# Designing a minibinder for a Comamonadaceae ASH domain protein

The target is the abnormal spindle-like microcephaly-associated protein ASH domain-containing protein from Comamonadaceae.

Target sequence: MRCLLPSFRHCVALSALAVACDAHAQSQTYKLQLPLESDSDVVLQDIVVDAKQTRVTLAVKNTTDESFEACAQPTGSPDAFTLKDLGTGTVLPQLSIGGLSFCNVKMDVVKPGRNKLVKITFPPLPAGATRLQLGEANCQPKPDSDMDYWCFKNIVLPAR

Starting binder: SELERRAQAEFDRIFREVFGVDPRTFARFRYQNFEGIREGLREVLRLIQEADYSDEERNFLLRALKRILRANRHKLKGASELIAELERLPR

Predicted complex (target, then binder):
């Protein structure tokens, strides 16, 4: 019967390093609750920032007595969301979006008193980013479009 | 009721004349064809106002138009303004 003890010593050393690395991995949550200027039923609820990605949550509410229809533009659409760092001009592309059906598939109905949480992911923010713009089509719709593009023009992340 | 069925059919006829699609598919239609949408909705309004409908039928047609606008109010430019115009019309 042969012993495996030499291999076990290397595993113990790696475990100690993993614990130390986890102590430095932190995310930051910004609970902004910023209403869309053109429609206060659309609210930028929060932004979660870490080294791997930036996640945005929108609350799409219905405070009226009539249903409305909503959908999401899929990643890769020219009308997908972008997240812009206003300090550097860096534009981050949408990586994923969920919480609504895709506009090329179907419309979702939002009944009175209900809401939908839309979650959108982007690449990590540039270091030191504090002023952002979030919007469909990079907040630059075609001039002759009859569509209201959602654009949060001046998102301020509080200093840490 | 029979009045409501006929008025809905008349609304659908007007809407198809202007947009070429059923009103129920309008949300998907506007995402694919989003030029001239506001002009088209105003043309629907003009057709409702200019034809010799009874007051009951005209009120039904105007409510049908308002329902379309409200269903699309977050994404259609000028929807809130046109809804407000409809709310000010005499009964």
């Amino acid at each position: 019967m042969r012993c495996l003890l030499p291999s076990f010593r290397h595993c113990v050393a790696l475990s100690a390093l993993a614990v130390a690395c986890d102590a430095h991995a932190q995310s930051q949550t910004y609970k902004l609750q910023l209403p869309l200027e053109s429609d206060s039923d659309v609210v930028l609820q929060d932004i979660v920032v870490d080294a791997k990605q930036t996640r945005v949550t929108l609350a799409v509410k219905n405070t009226t007595d009539e249903s409305f229809e909503a959908c999401a533009q899929p990643t890769g659409s020219p009308d997908a969301f972008t997240l812009k760092d206003l300090g550097t001009g860096t534009v981050l592309p949408q990586l994923s979006i969920g919480g609504l059906s895709f506009c090329n598939v179907k419309m979702d109905v939002v009944k009175p008193g209900r809401n939908k949480l839309v979650k959108i992911t982007f690449p990590p923010l540039p270091a030191g980013a504090t002023r952002l713009q979030l919007g469909e089509a990079n907040c630059q719709p075609k001039p002759d479009s009859d569509m209201d593009y959602w654009c949060f023009k001046n998102i301020v992340l509080p200093a840490r | 009721s029979e009045l409501e069925r006929r008025a809905q059919a008349e609304f659908d006829r007007i809407f198809r004349e202007v947009f070429g699609v059923d009103p129920r598919t309008f949300a998907r239609f506007r995402y694919q064809n989003f030029e001239g949408i506001r002009e088209g909705l105003r043309e629907v309004l003009r057709l409702i106002q200019e034809a010799d409908y009874s007051d009951e039928e005209r009120n039904f047609l105007l409510r049908a138009l308002k329902r379309i606008l409200r269903a699309n109010r977050h994404k259609l430019k000028g929807a809130s303004e046109l809804i407000a115009e409809l709310e000010r019309l005499p009964r």

Every structure and binding outcome here comes from prediction, not measurement.

## Mutant 1

Q: If the binder carries R73A, does predicted binding get stronger?

A: No, it weakens. The binder's loop residue R73 hydrogen-bonds to target N62 and T64 and rests against F68. Alanine is probably too small to cover that ring, and no reliable complex emerges.

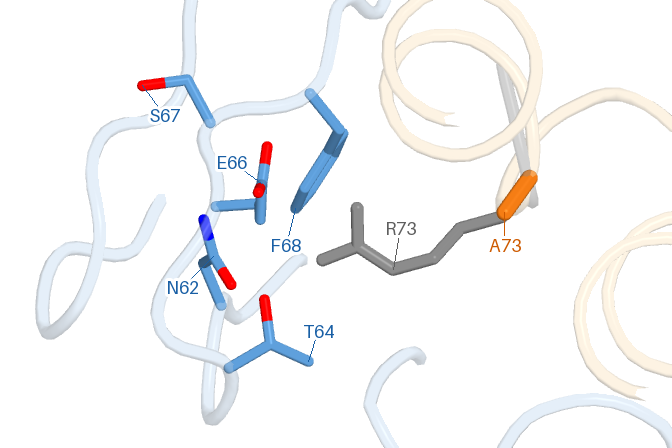
R73A overlaid on the earlier pose near target N62, T64 and F68, with the old side chain gray, the new orange and target residues blue. Here and below, any dashes link polar atoms that lie close in one sampled model; the text goes by what most predictions agree on, which may be fewer bonds.

## Mutant 2

Q: Is modelled binding enhanced by A27I, R30A and I37R?

A: No, it is diminished. These helical positions originally touch target M107, M147 and D146, respectively. The mutant's placement is uncertain, and no single substitution can be blamed.

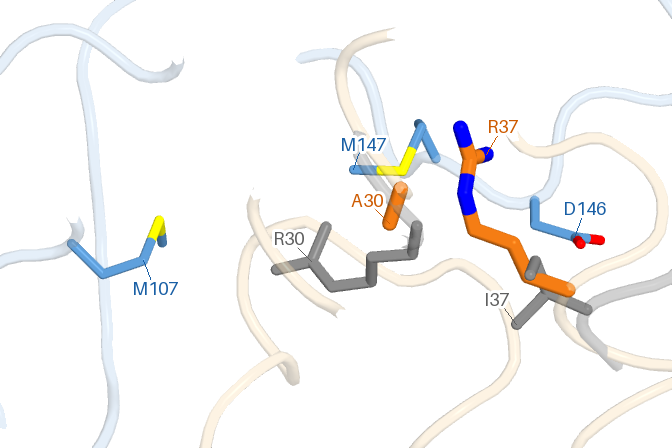
I37R and R30A with target M107, D146 and M147.

## Mutant 3

Q: Is A27S with A71L predicted to be beneficial, detrimental or neutral?

A: Beneficial. In helix 2, serine keeps the contact with target M107 and adds a hydrogen bond to E69. In helix 4, leucine retains the backbone bond to target E69 while packing against F68 and E69. Either gain could matter, and both substitutions enter the running best.

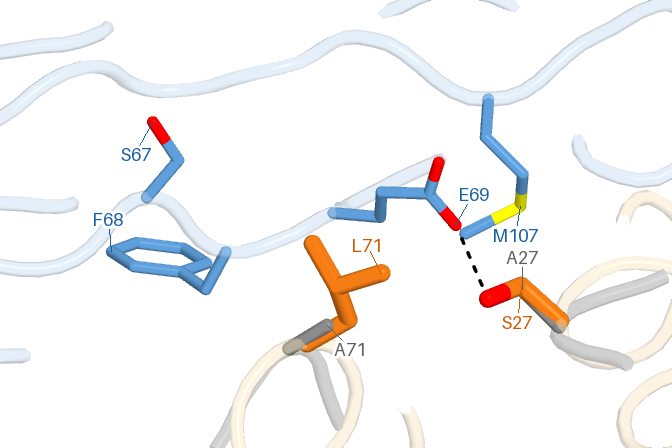
A71L and A27S with target F68, E69 and M107.

## Mutant 4

Q: With L76R, is the binder expected to hold on more firmly?

A: No, far less firmly. This loop leucine only grazes target D146, M147 and D148, so its contacts do not explain why the mutant has no dependable pose.

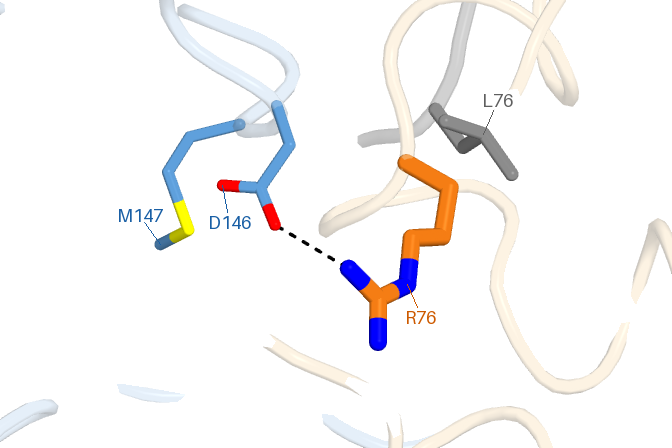
L76R beside target D146 and M147.

## Mutant 5

Q: Do F34I and I37K strengthen computed binding?

A: No, it weakens greatly, leaving no convincing complex. Both original residues bond to target D146 through their backbones, and binder F34 also touches target M147. The new side chains may disturb that local geometry.

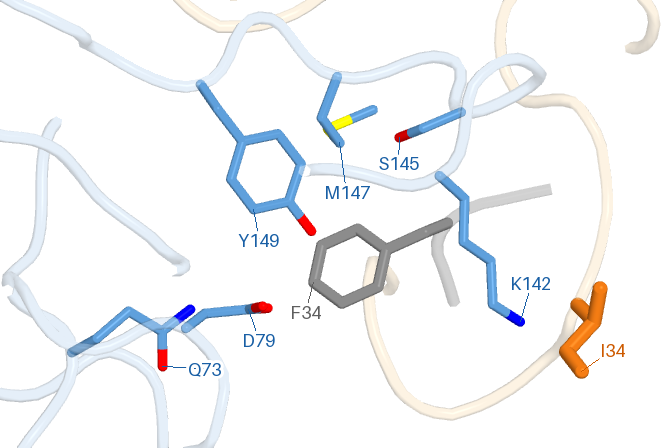
F34I overlaid on the earlier pose near target S145, M147 and Y149.

## Mutant 6

Q: Is predicted binding enhanced by F34E with R70P?

A: No, it is sharply diminished, and the placement becomes unreliable. Binder F34 lies against target M147, while binder R70 forms a salt bridge with target E66. Proline removes that positive charge and may distort helix 4, while glutamate brings negative charge toward an acidic target loop.

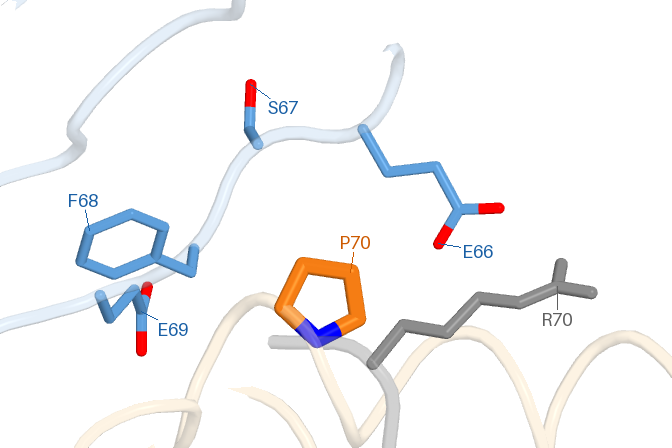
R70P overlaid on the earlier pose near target E66 through E69.

## Mutant 7

Q: Which label fits E35Q, R38Y and K75E together: beneficial, detrimental or neutral?

A: Strongly detrimental in the prediction, with no trustworthy pose. E35Q removes a like charge near target D144, but the others remove the salt-bridge partners of target D146 and E136. Those losses, with possible repulsion between binder E75 and target E136, probably outweigh any relief.

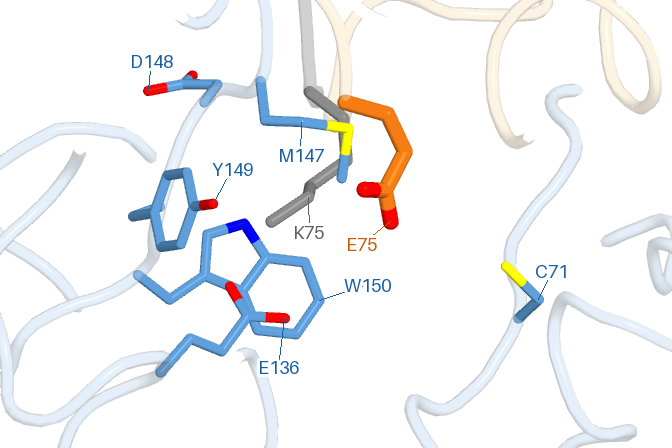
K75E with target E136, D148 and W150.

## Mutant 8

Q: Does F34P give a firmer modelled hold?

A: Yes, much firmer, and it joins the running best. Proline preserves the backbone bond to target D146 and the packing against M147. Elsewhere, binder E35 gains contact with target D144, and binder K75 loses a hydrogen bond to target D148. These small changes hardly explain the gain; proline may stiffen the binder loop in a suitable shape.

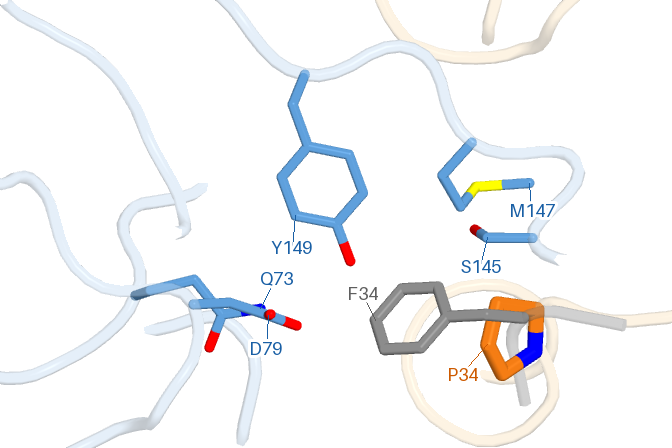
F34P with target S145, M147 and Y149.

## Mutant 9

Q: If the binder carries E35K and L71H, does predicted binding strengthen?

A: No, it weakens. Lysine turns a like-charge pairing with target D144 into a salt bridge. Histidine bonds to the backbone of target S67 but gives up leucine's packing against F68 and E69. That loss may dominate, though the substitutions are not separated.

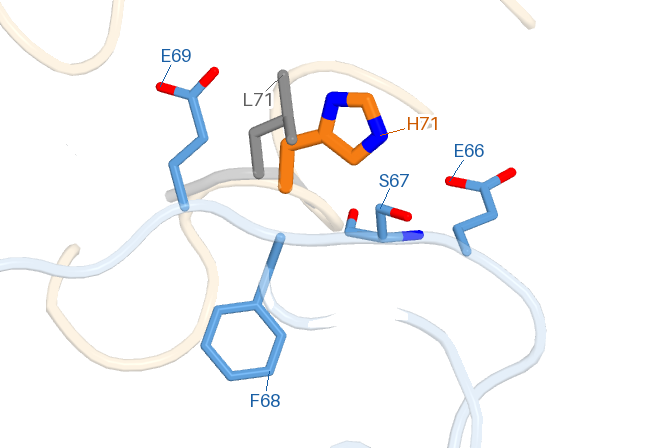
L71H with target S67, F68 and E69.

## Mutant 10

Q: Is computed binding enhanced by R67N?

A: No, it is essentially unaltered. This helix 4 arginine only brushes target E66, and asparagine makes no lasting contact, suggesting a peripheral position. A few contacts shift elsewhere, and the substitution is not kept.

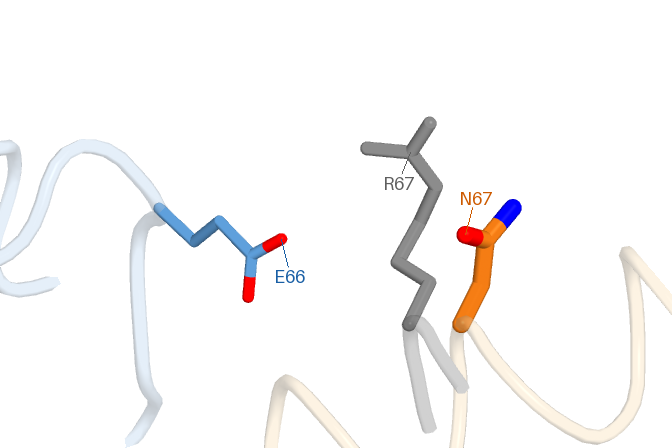
R67N near target E66.

## Mutant 11

Q: Is the predicted effect of I37F beneficial, detrimental or neutral?

A: Detrimental. Phenylalanine keeps this helix 3 position's contacts with target D146 and reaches M147, but binder R30 loses its own contact with that methionine. The ring may be crowding out a neighbour.

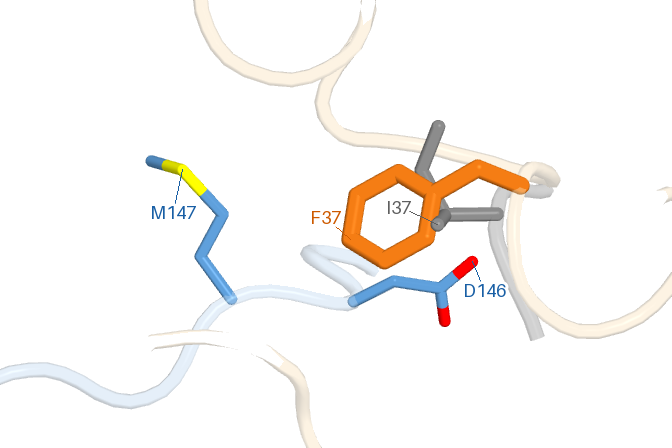
I37F with target D146 and M147.

## Mutant 12

Q: With L76Y, is a firmer hold expected?

A: No, a much looser one, with no settled placement. The leucine scarcely meets target D146 and D148. Since arginine also fares badly here, leucine may support the binder's own loop.

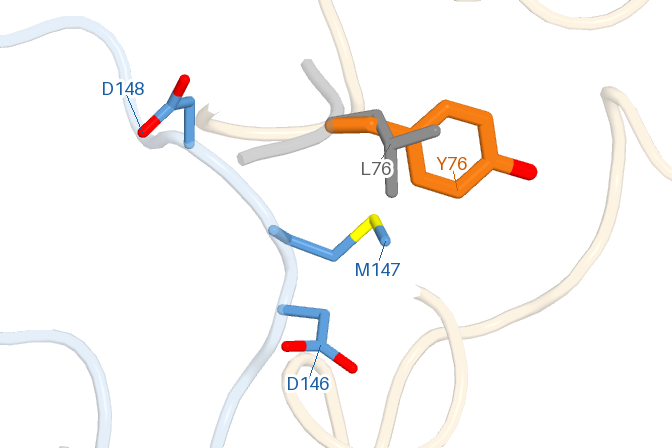
L76Y overlaid on the earlier pose near target D146, M147 and D148.

## Mutant 13

Q: Do R73K and K77D make modelled binding stronger?

A: No, far weaker, and no reliable complex forms. Lysine may not reproduce arginine's hydrogen bonds to target N62, T64 and the backbones of E66 and S67. Binder K77 lies along target S145 through D148, where aspartate would probably be repelled.

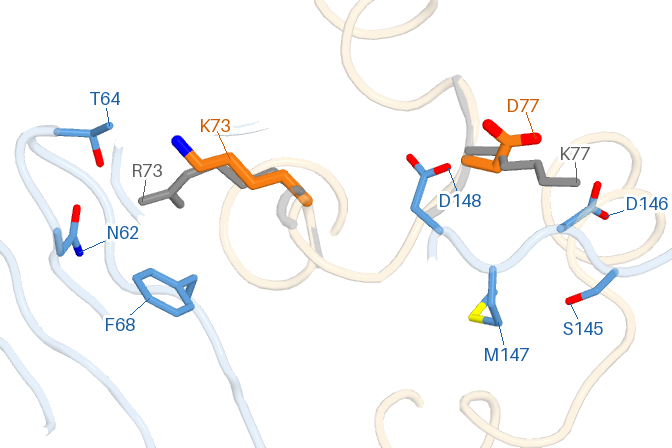
R73K and K77D overlaid on the earlier pose near target N62, T64, D146 and D148.

## Mutant 14

Q: Is predicted binding enhanced by R30F with I68V?

A: Yes, greatly, and both enter the running best. In helix 2, arginine touches only target M147, whereas phenylalanine covers D146 too. Aromatic rings suit methionine, making R30F a plausible contributor. Neither residue at binder position 68 steadily touches the target, but an internal effect remains possible.

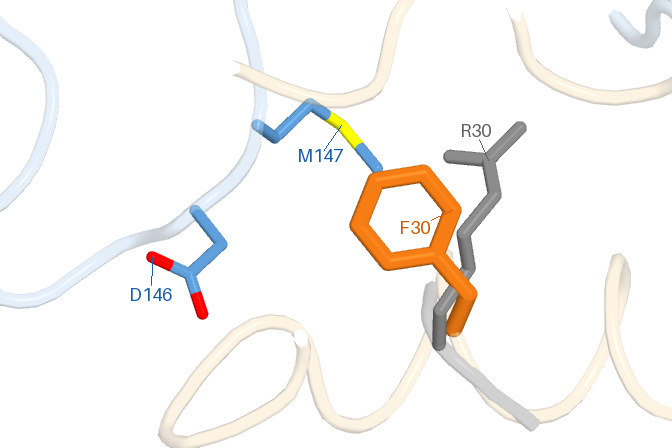
R30F with target D146 and M147.

## Mutant 15

Q: Are R28M, Y31R and E35R together beneficial, detrimental or neutral?

A: Beneficial, as computed, and all are carried forward. Methionine extends the packing from target K106 and M107 to N104 and V105. Binder R31 keeps tyrosine's contacts with target C71, C103, M107 and M147, adding a hydrogen bond to the E69 backbone. Binder R35 replaces a like-charge pairing with a salt bridge to target D144. Their separate contributions are unknown.

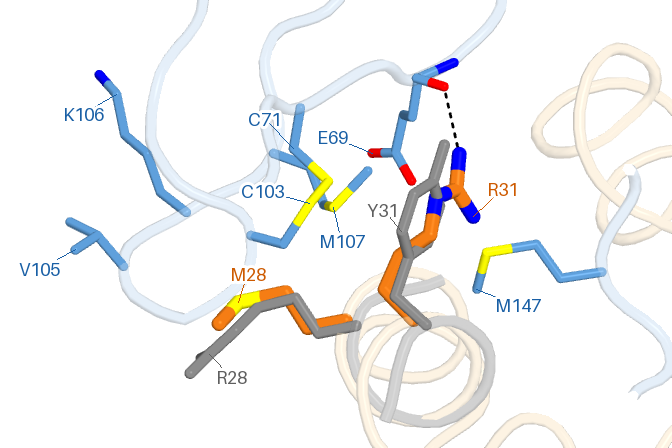
Y31R and R28M with target E69, C103, V105 and M107.

## Mutant 16

Q: With Q32E and R35V, does the modelled binder hold on more firmly?

A: No, about as firmly as before, and neither is kept. Binder position 32 loses only glancing contacts with target C103 and N104. Valine still touches target D144 without a salt bridge, suggesting that the bridge is dispensable.

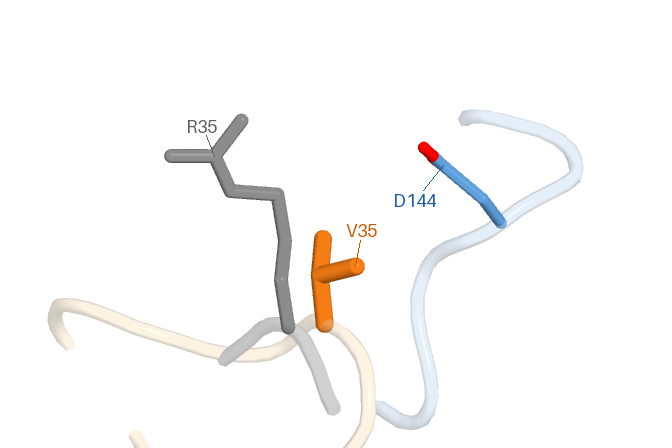
R35V beside target D144.

## Mutant 17

Q: If the binder carries R73Y, does predicted binding get stronger?

A: No, it stays about the same, and arginine remains. Tyrosine loses the hydrogen bonds to target N62, T64, E66 and S67 but still lies against F68. Aromatic packing may compensate.

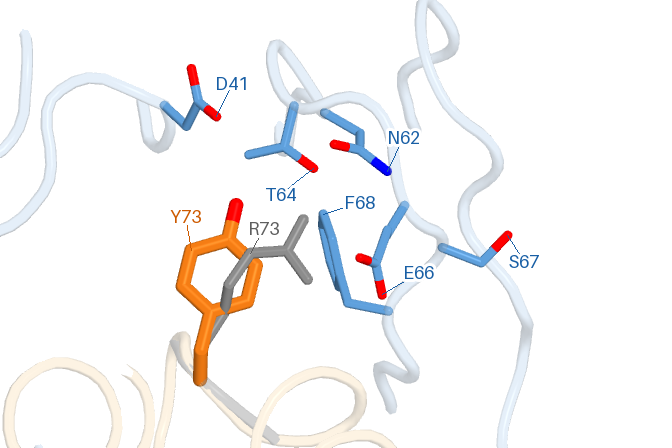
R73Y with target N62, T64 and F68.

## Mutant 18

Q: Is computed binding enhanced by Q32M, R73I and K77V?

A: No, it is greatly diminished. Binder M32 and I73 make no stable target contact, and V77 loses lysine's hydrogen bonds, touching only target D148. The binder shifts, and helix 2 loses packing against target C71, C103 and K106. Weakening two loop anchors at once is a likely cause.

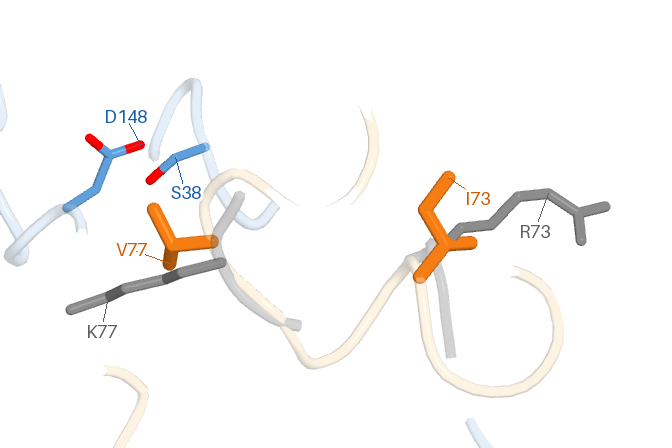
K77V and R73I near target S38 and D148, with the old binder overlaid on the new pose.

## What the predictions favor

The best design overall is mutant 15, which carries A27S, R28M, R30F, Y31R, F34P, E35R, I68V and A71L. Its predicted binding is far better than the start's, and its interface is confidently modelled.

Final sequence: SELERRAQAEFDRIFREVFGVDPRTFSMFFRQNPRGIREGLREVLRLIQEADYSDEERNFLLRALKRVLRLNRHKLKGASELIAELERLPR

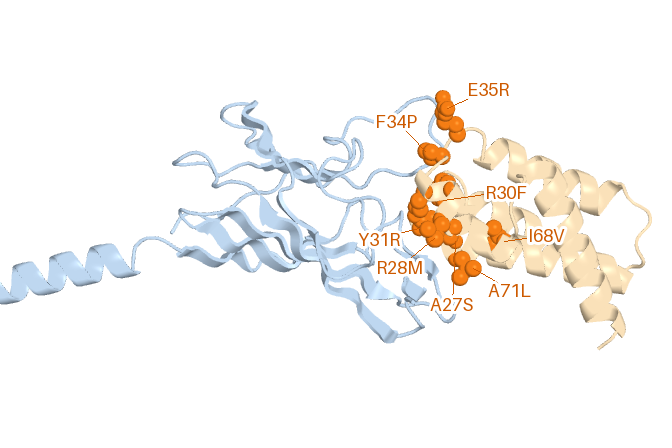
The final complex, with the target pale blue, the binder pale orange and side chains that differ from the start as orange spheres.

Around the target's acidic D144–D148 loop, the predictions favor binder P34 and F30 against target M147, with the backbone of binder residues 36–38 bonding to target D146. Positive side chains suit binder positions 38, 75 and 77, while position 35 accepts arginine or valine.

Target F68 appears to want leucine at binder position 71 and arginine or tyrosine at 73, alongside binder H74 and the salt bridge from binder R70 to target E66. Near target E69 and M107, the favored binder combination is a small hydrogen-bonding S27, a flexible nonpolar M28 and a long R31. Many of these preferences rest on grouped substitutions.

The predictions argue against arginine or tyrosine in place of binder L76, larger residues at 37 and alanine at 73. More tentatively, they disfavor proline within helix 4 and acidic side chains facing the target's acidic loop.